# Reshaping a minibinder against a TetR family regulator

The target was a TetR family transcriptional regulator from Thermomonosporaceae: MAATKPGGQTLRERKKERARQEIYDAALALLAERPYEQVSVDDICERAQVGRASFFRFYGTKAGLLTEFNRRLTDLARTAIDQHPSSTQSEEEDGRKDERPGAIEQLGILQRTLAAYWASAGPGPRALALAFITEGSITMLTDSPGAIHEDLFRLVADIIEHGQTTGELSTRLTPAFAAWLLVTTLAAATCTWLTGQTTTDLHHLTGAALETLLTGLSLAPSRPSS

The starting binder had 94 residues: SVDALLDLLEKLQKATSFGEPNKVIKDFLKNNPIEELIKLIKRFSDDYDDDSDAALELVEQLAEQGNEVQALAALVAFIVVNFDDDHHHRRRHH

The site was largely helical and hydrophobic, including the target's Phe177, Trp180, Leu181 and Ala188, with loops around Arg172 and Gln197. Binder helices 1, 2, 4 and 5 lay against it. All structures and binding effects described here, however believable, were computed rather than measured.

## 1. Position 70

Phenylalanine in place of Gln70, on binder helix 5, left predicted binding about the same. Glutamine had touched the target's Ala188, and the ring also reached Ile133, Ser137, Thr184 and Ala187. However, the binder shifted and its Gln13 lost a hydrogen bond, perhaps cancelling the gain. The starting design remained the current lead.

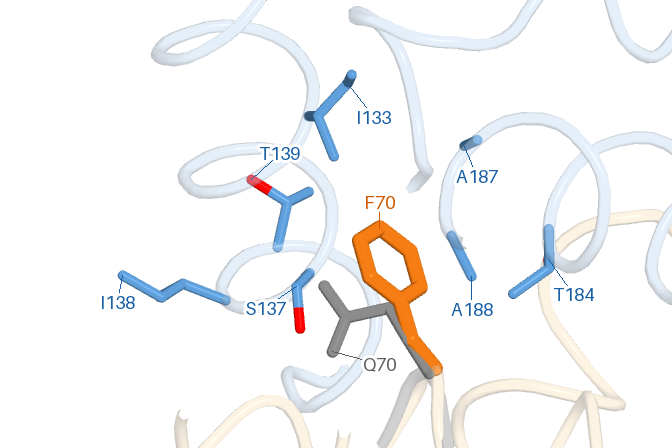
Phenylalanine in place of Gln70 near target Ile133, Thr184 and Ala188, with the old side chain gray, the new one orange and target residues blue. The close-ups each come from a single predicted structure, whose polar contacts are dashed; the text follows the consensus of the predictions, so the two can differ.

## 2. Position 12

Glutamine in place of Leu12, on helix 1, was predicted to weaken binding greatly and was rejected. Leucine had rested against the target's Phe177, and the new design could not be placed reliably. A polar amide probably suited that aromatic surface poorly.

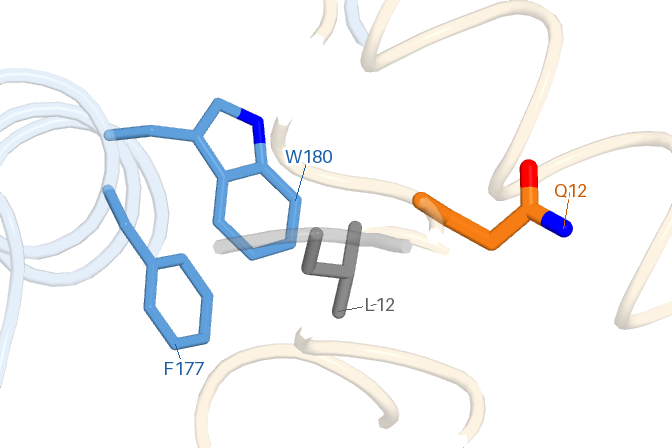
Glutamine in place of Leu12, overlaid on the earlier pose, near target Phe177 and Trp180.

## 3. Position 26

Asparagine in place of Lys26, on helix 2, was predicted to impair binding and was dropped. Lysine had only grazed the target's Thr139 and Leu141, which did little to explain why the modelled placement became uncertain.

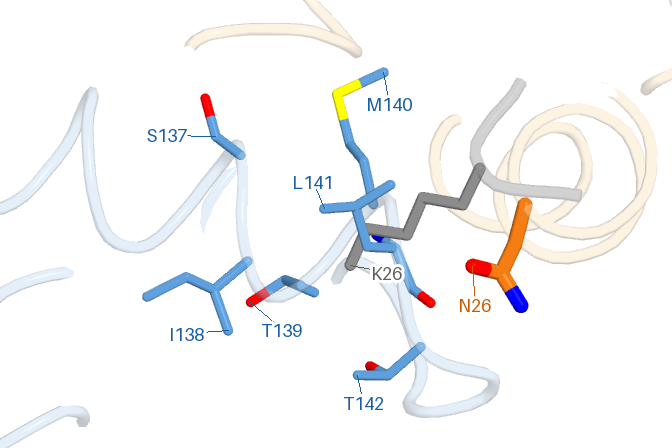
Asparagine in place of Lys26 near target Thr139 and Leu141.

## 4. Position 12

With methionine in place of Leu12, binding was predicted to weaken, so leucine stayed. No dependable pose emerged, although the penalty was smaller than with glutamine. Hydrophobicity alone seemed insufficient, and leucine's branched shape may have fitted the target's Phe177 better.

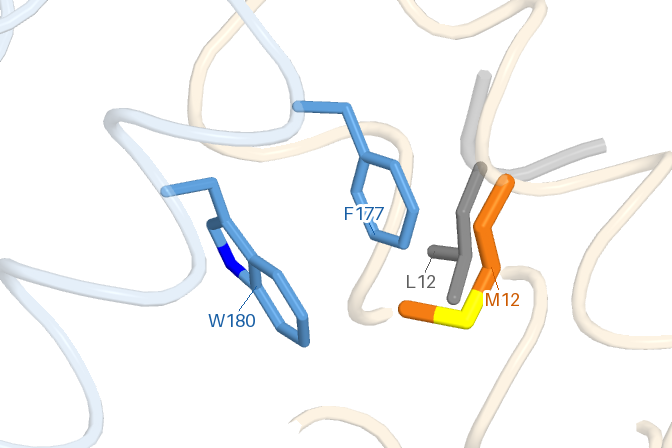
Methionine in place of Leu12 near target Phe177 and Trp180.

## 5. Positions 13, 21, 26 and 77

This design put asparagine in place of Gln13, alanine in place of Pro21, asparagine in place of Lys26 and leucine in place of Ala77. Together they were predicted to strengthen binding, and it became the current lead.

On helix 5, Ala77 had scarcely reached the target's Leu181, Thr185 and Thr212, whereas leucine nestled against all three and Leu213. Binder Asn13 kept hydrogen bonds to target Thr174 but lost the one to Arg172. Binder Ala21 still met target Trp180, and Asn26, unfavorable alone, touched target Leu141. Fuller hydrophobic packing was a plausible cause, but no single swap could be credited.

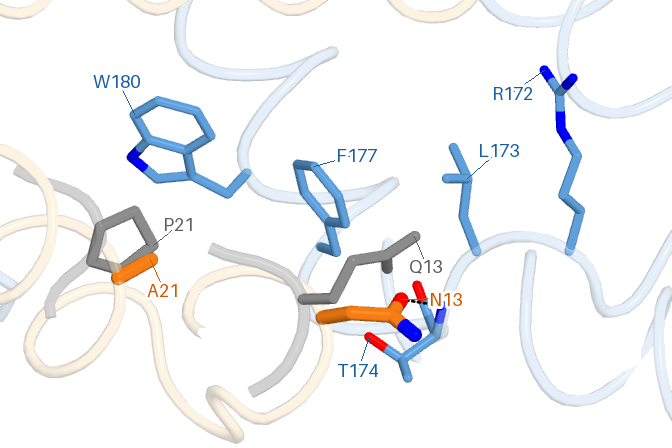
Asparagine in place of Gln13 and alanine in place of Pro21, near target Thr174, Phe177 and Trp180.

## 6. Position 62

Asparagine in place of Leu62, on helix 4, was predicted to improve binding and was carried forward. It preserved leucine's contact with the target's Ala188 while adding hydrogen bonds to that residue's backbone and to Thr192. Binder Gln65 also gained a bond to target Thr195, suggesting that this edge rewarded polar groups.

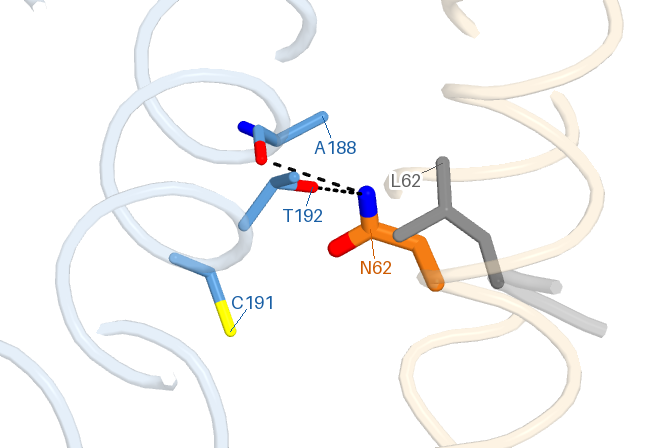
Asparagine in place of Leu62 near target Ala188 and Thr192.

## 7. Position 87

Aspartate in place of His87, in the binder's tail, made no appreciable difference to predicted binding and was not kept. Histidine had merely brushed the target's Arg223, and aspartate found no lasting partner despite its complementary charge.

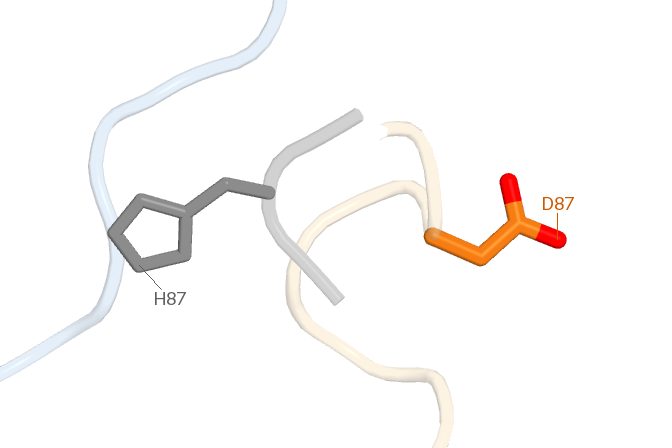
Aspartate in place of His87, with the old binder overlaid on the new pose and no target residue close enough to draw.

## 8. Position 70

Phenylalanine in place of Gln70, now made in the current lead, was predicted to strengthen binding and was adopted. Glutamine's hydrogen bonds to the target's Ile133 backbone and Ser137 gave way to ring contacts with Ile133, Thr184, Ala187, Ala188 and Cys191. Unlike in design 1, the pose held, so the intervening swaps may have let the ring cover this mostly nonpolar patch without displacing the binder.

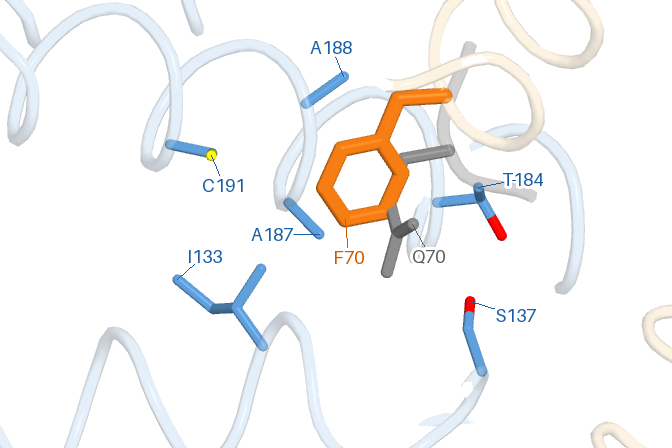
Phenylalanine in place of Gln70 near target Ile133, Ala187, Ala188 and Cys191.

## 9. Position 18

Predicted binding hardly changed with tyrosine in place of Phe18, on helix 2, so phenylalanine stayed. Both rings lay against the target's His149, Phe153, Trp180 and Val183. The hydroxyl added a hydrogen bond to target Thr184, possibly offset by a lost salt bridge between binder Asp84 and target Arg172.

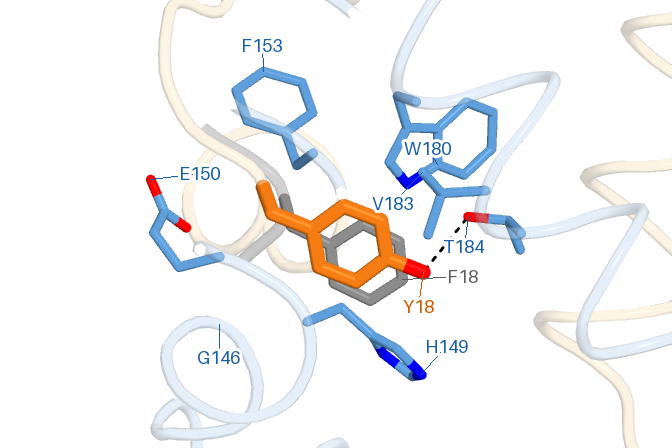
Tyrosine in place of Phe18 near target His149, Phe153, Trp180 and Thr184.

## 10. Positions 18, 23, 70 and 81

Isoleucine in place of Phe18, phenylalanine in place of Lys23, isoleucine in place of Phe70 and glutamate in place of Val81 were together predicted to impair binding severely. The design had no trustworthy pose and was discarded. It removed two well-packed rings and put a charge where valine had met the target's Thr212 and Thr215, while binder Lys23 had made no stable contact. The blame could not be apportioned.

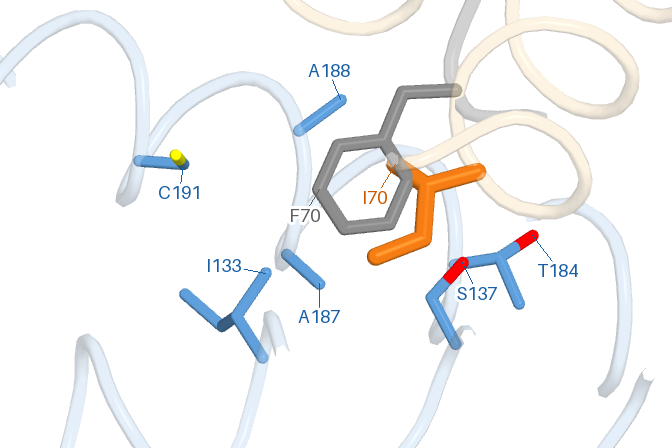
Isoleucine in place of Phe70 near target Ile133, Ala187 and Cys191.

## 11. Position 17

Glutamine in place of Ser17, in the loop before helix 2, was predicted to weaken binding sharply and was set aside. Serine had skimmed the target's Glu150, Phe153 and Arg154, while glutamine skimmed only Phe153. Binder Thr16 lost its backbone hydrogen bond to target Arg154, so the longer side chain may have disturbed the loop.

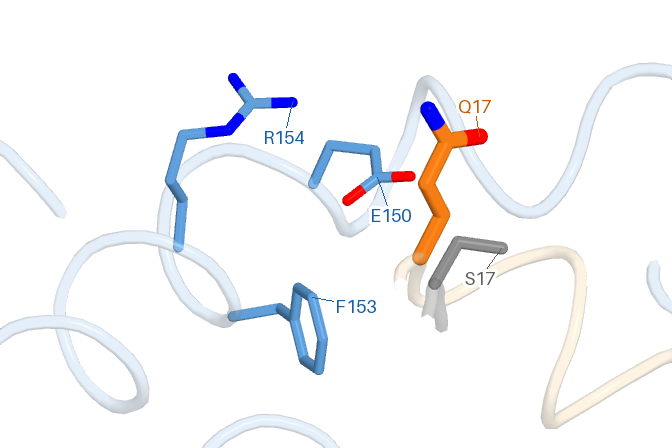
Glutamine in place of Ser17 near target Glu150, Phe153 and Arg154.

## 12. Positions 73, 77, 82 and 83

The next design had valine in place of Ala73, histidine in place of Leu77, glutamate in place of Asn82 and leucine in place of Phe83. The set was predicted to impair binding greatly, leaving the current lead unchanged.

Binder Val73 still met the target's Trp180 and Thr184. Binder His77 retained leucine's partners and even hydrogen-bonded to target Thr185, while the other two new residues made no persistent contact. Yet the binder moved. Crowding or burial of a polar ring might have been responsible, though neither was tested alone.

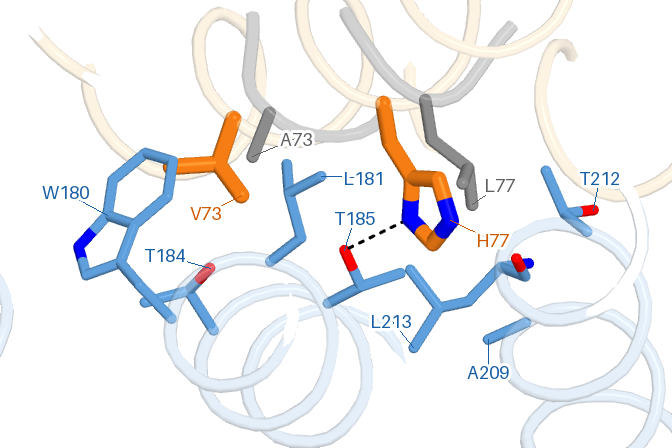
Histidine in place of Leu77 and valine in place of Ala73, near target Trp180, Thr185 and Leu213.

## 13. Position 70

On its own, isoleucine in place of Phe70 was predicted to weaken binding markedly, and the ring was retained. Of phenylalanine's partners on the target, only Ala188 remained, and the pose shifted. Isoleucine was apparently too short to span the patch from Ile133 to Cys191.

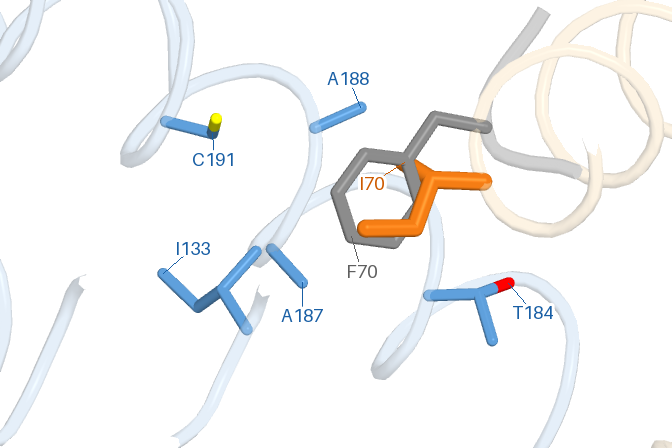
Isoleucine in place of Phe70 near target Ile133, Ala188 and Cys191.

## 14. Position 81

Leucine in place of Val81, late in helix 5, was predicted to impair binding and was passed over. Both touched the target's Thr212 and Thr215, but contacts elsewhere disappeared, including the salt bridge from binder Asp84 to target Arg172. The extra bulk may have pushed the helix outward.

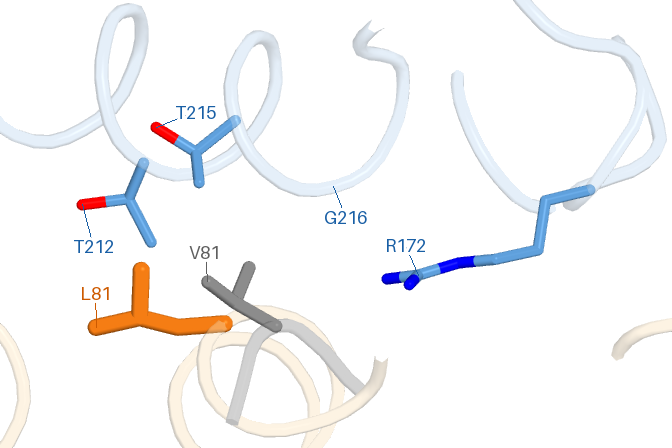
Leucine in place of Val81 near target Arg172, Thr212 and Thr215.

## 15. Position 18

Binding was predicted to weaken with isoleucine in place of Phe18, and the swap went no further. Isoleucine kept the target's Phe153 but lost His149, Trp180, Val183 and a backbone hydrogen bond to Glu150, and the binder moved. Since tyrosine had been tolerated, a broad aromatic ring seemed to be what mattered.

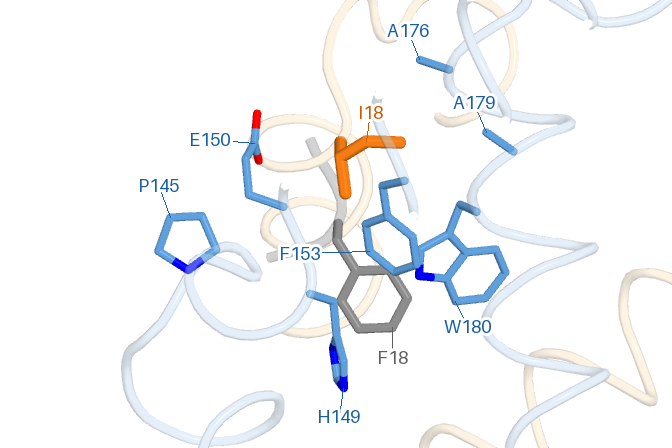
Isoleucine in place of Phe18 near target His149, Phe153 and Trp180.

## 16. Position 81

Alanine in place of Val81 was predicted to improve binding, making this design the current lead. Alanine still touched the target's Thr212 and Thr215. Binder Leu77 now reached target Ala209, and the backbone of binder Phe83 hydrogen-bonded to target Arg172, although the Asp84 salt bridge was lost. Set beside the leucine result, this suggested that a smaller side chain let the helix settle more snugly.

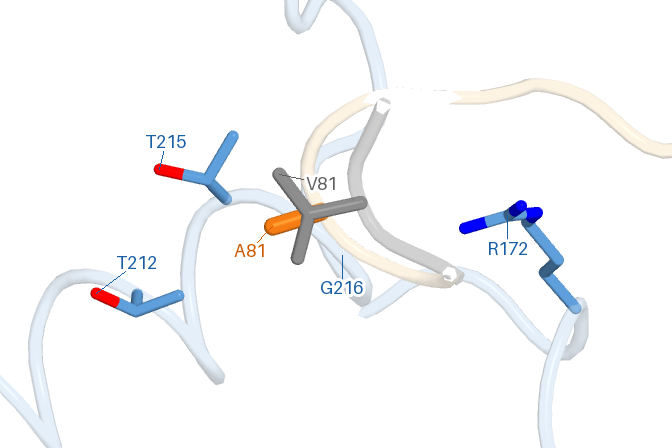
Alanine in place of Val81 near target Arg172, Thr212 and Thr215.

## The resulting binder

Design 16 was the best overall, with a confidently modelled interface and far stronger predicted binding than the start. It carried the new residues Asn13, Ala21, Asn26, Asn62, Phe70, Leu77 and Ala81: SVDALLDLLEKLNKATSFGEANKVINDFLKNNPIEELIKLIKRFSDDYDDDSDAALELVEQNAEQGNEVFALAALVLFIVANFDDDHHHRRRHH

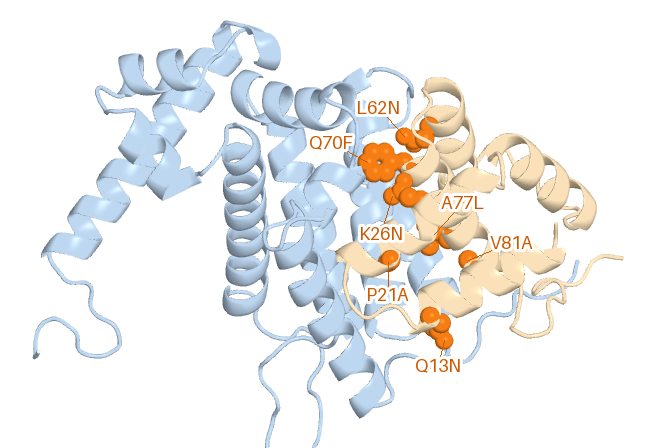
The final complex, with the target pale blue, the binder pale orange and side chains differing from the start as orange spheres.

## What this target wants

The predictions favored a closely fitted hydrophobic core with polar edges. That meant leucine at binder position 12 against target Phe177 and Trp180, an aromatic ring at 18 against Phe153 and Trp180, and phenylalanine at 70 over Ala187, Ala188 and Cys191, although that ring helped only after other swaps. Leucine at 77, near target Thr185 and Leu213, looked suitable but was never tested alone.

At the edges, the predictions preferred asparagine at binder position 62, hydrogen-bonding to target Thr192, and a small alanine at 81 against Thr212 and Thr215. They argued against glutamine or methionine at 12, isoleucine for either ring, and added bulk at 17 or 81. An extra hydrogen bond did not by itself ensure better predicted binding, so each swap had to be judged by its effect on the whole interface.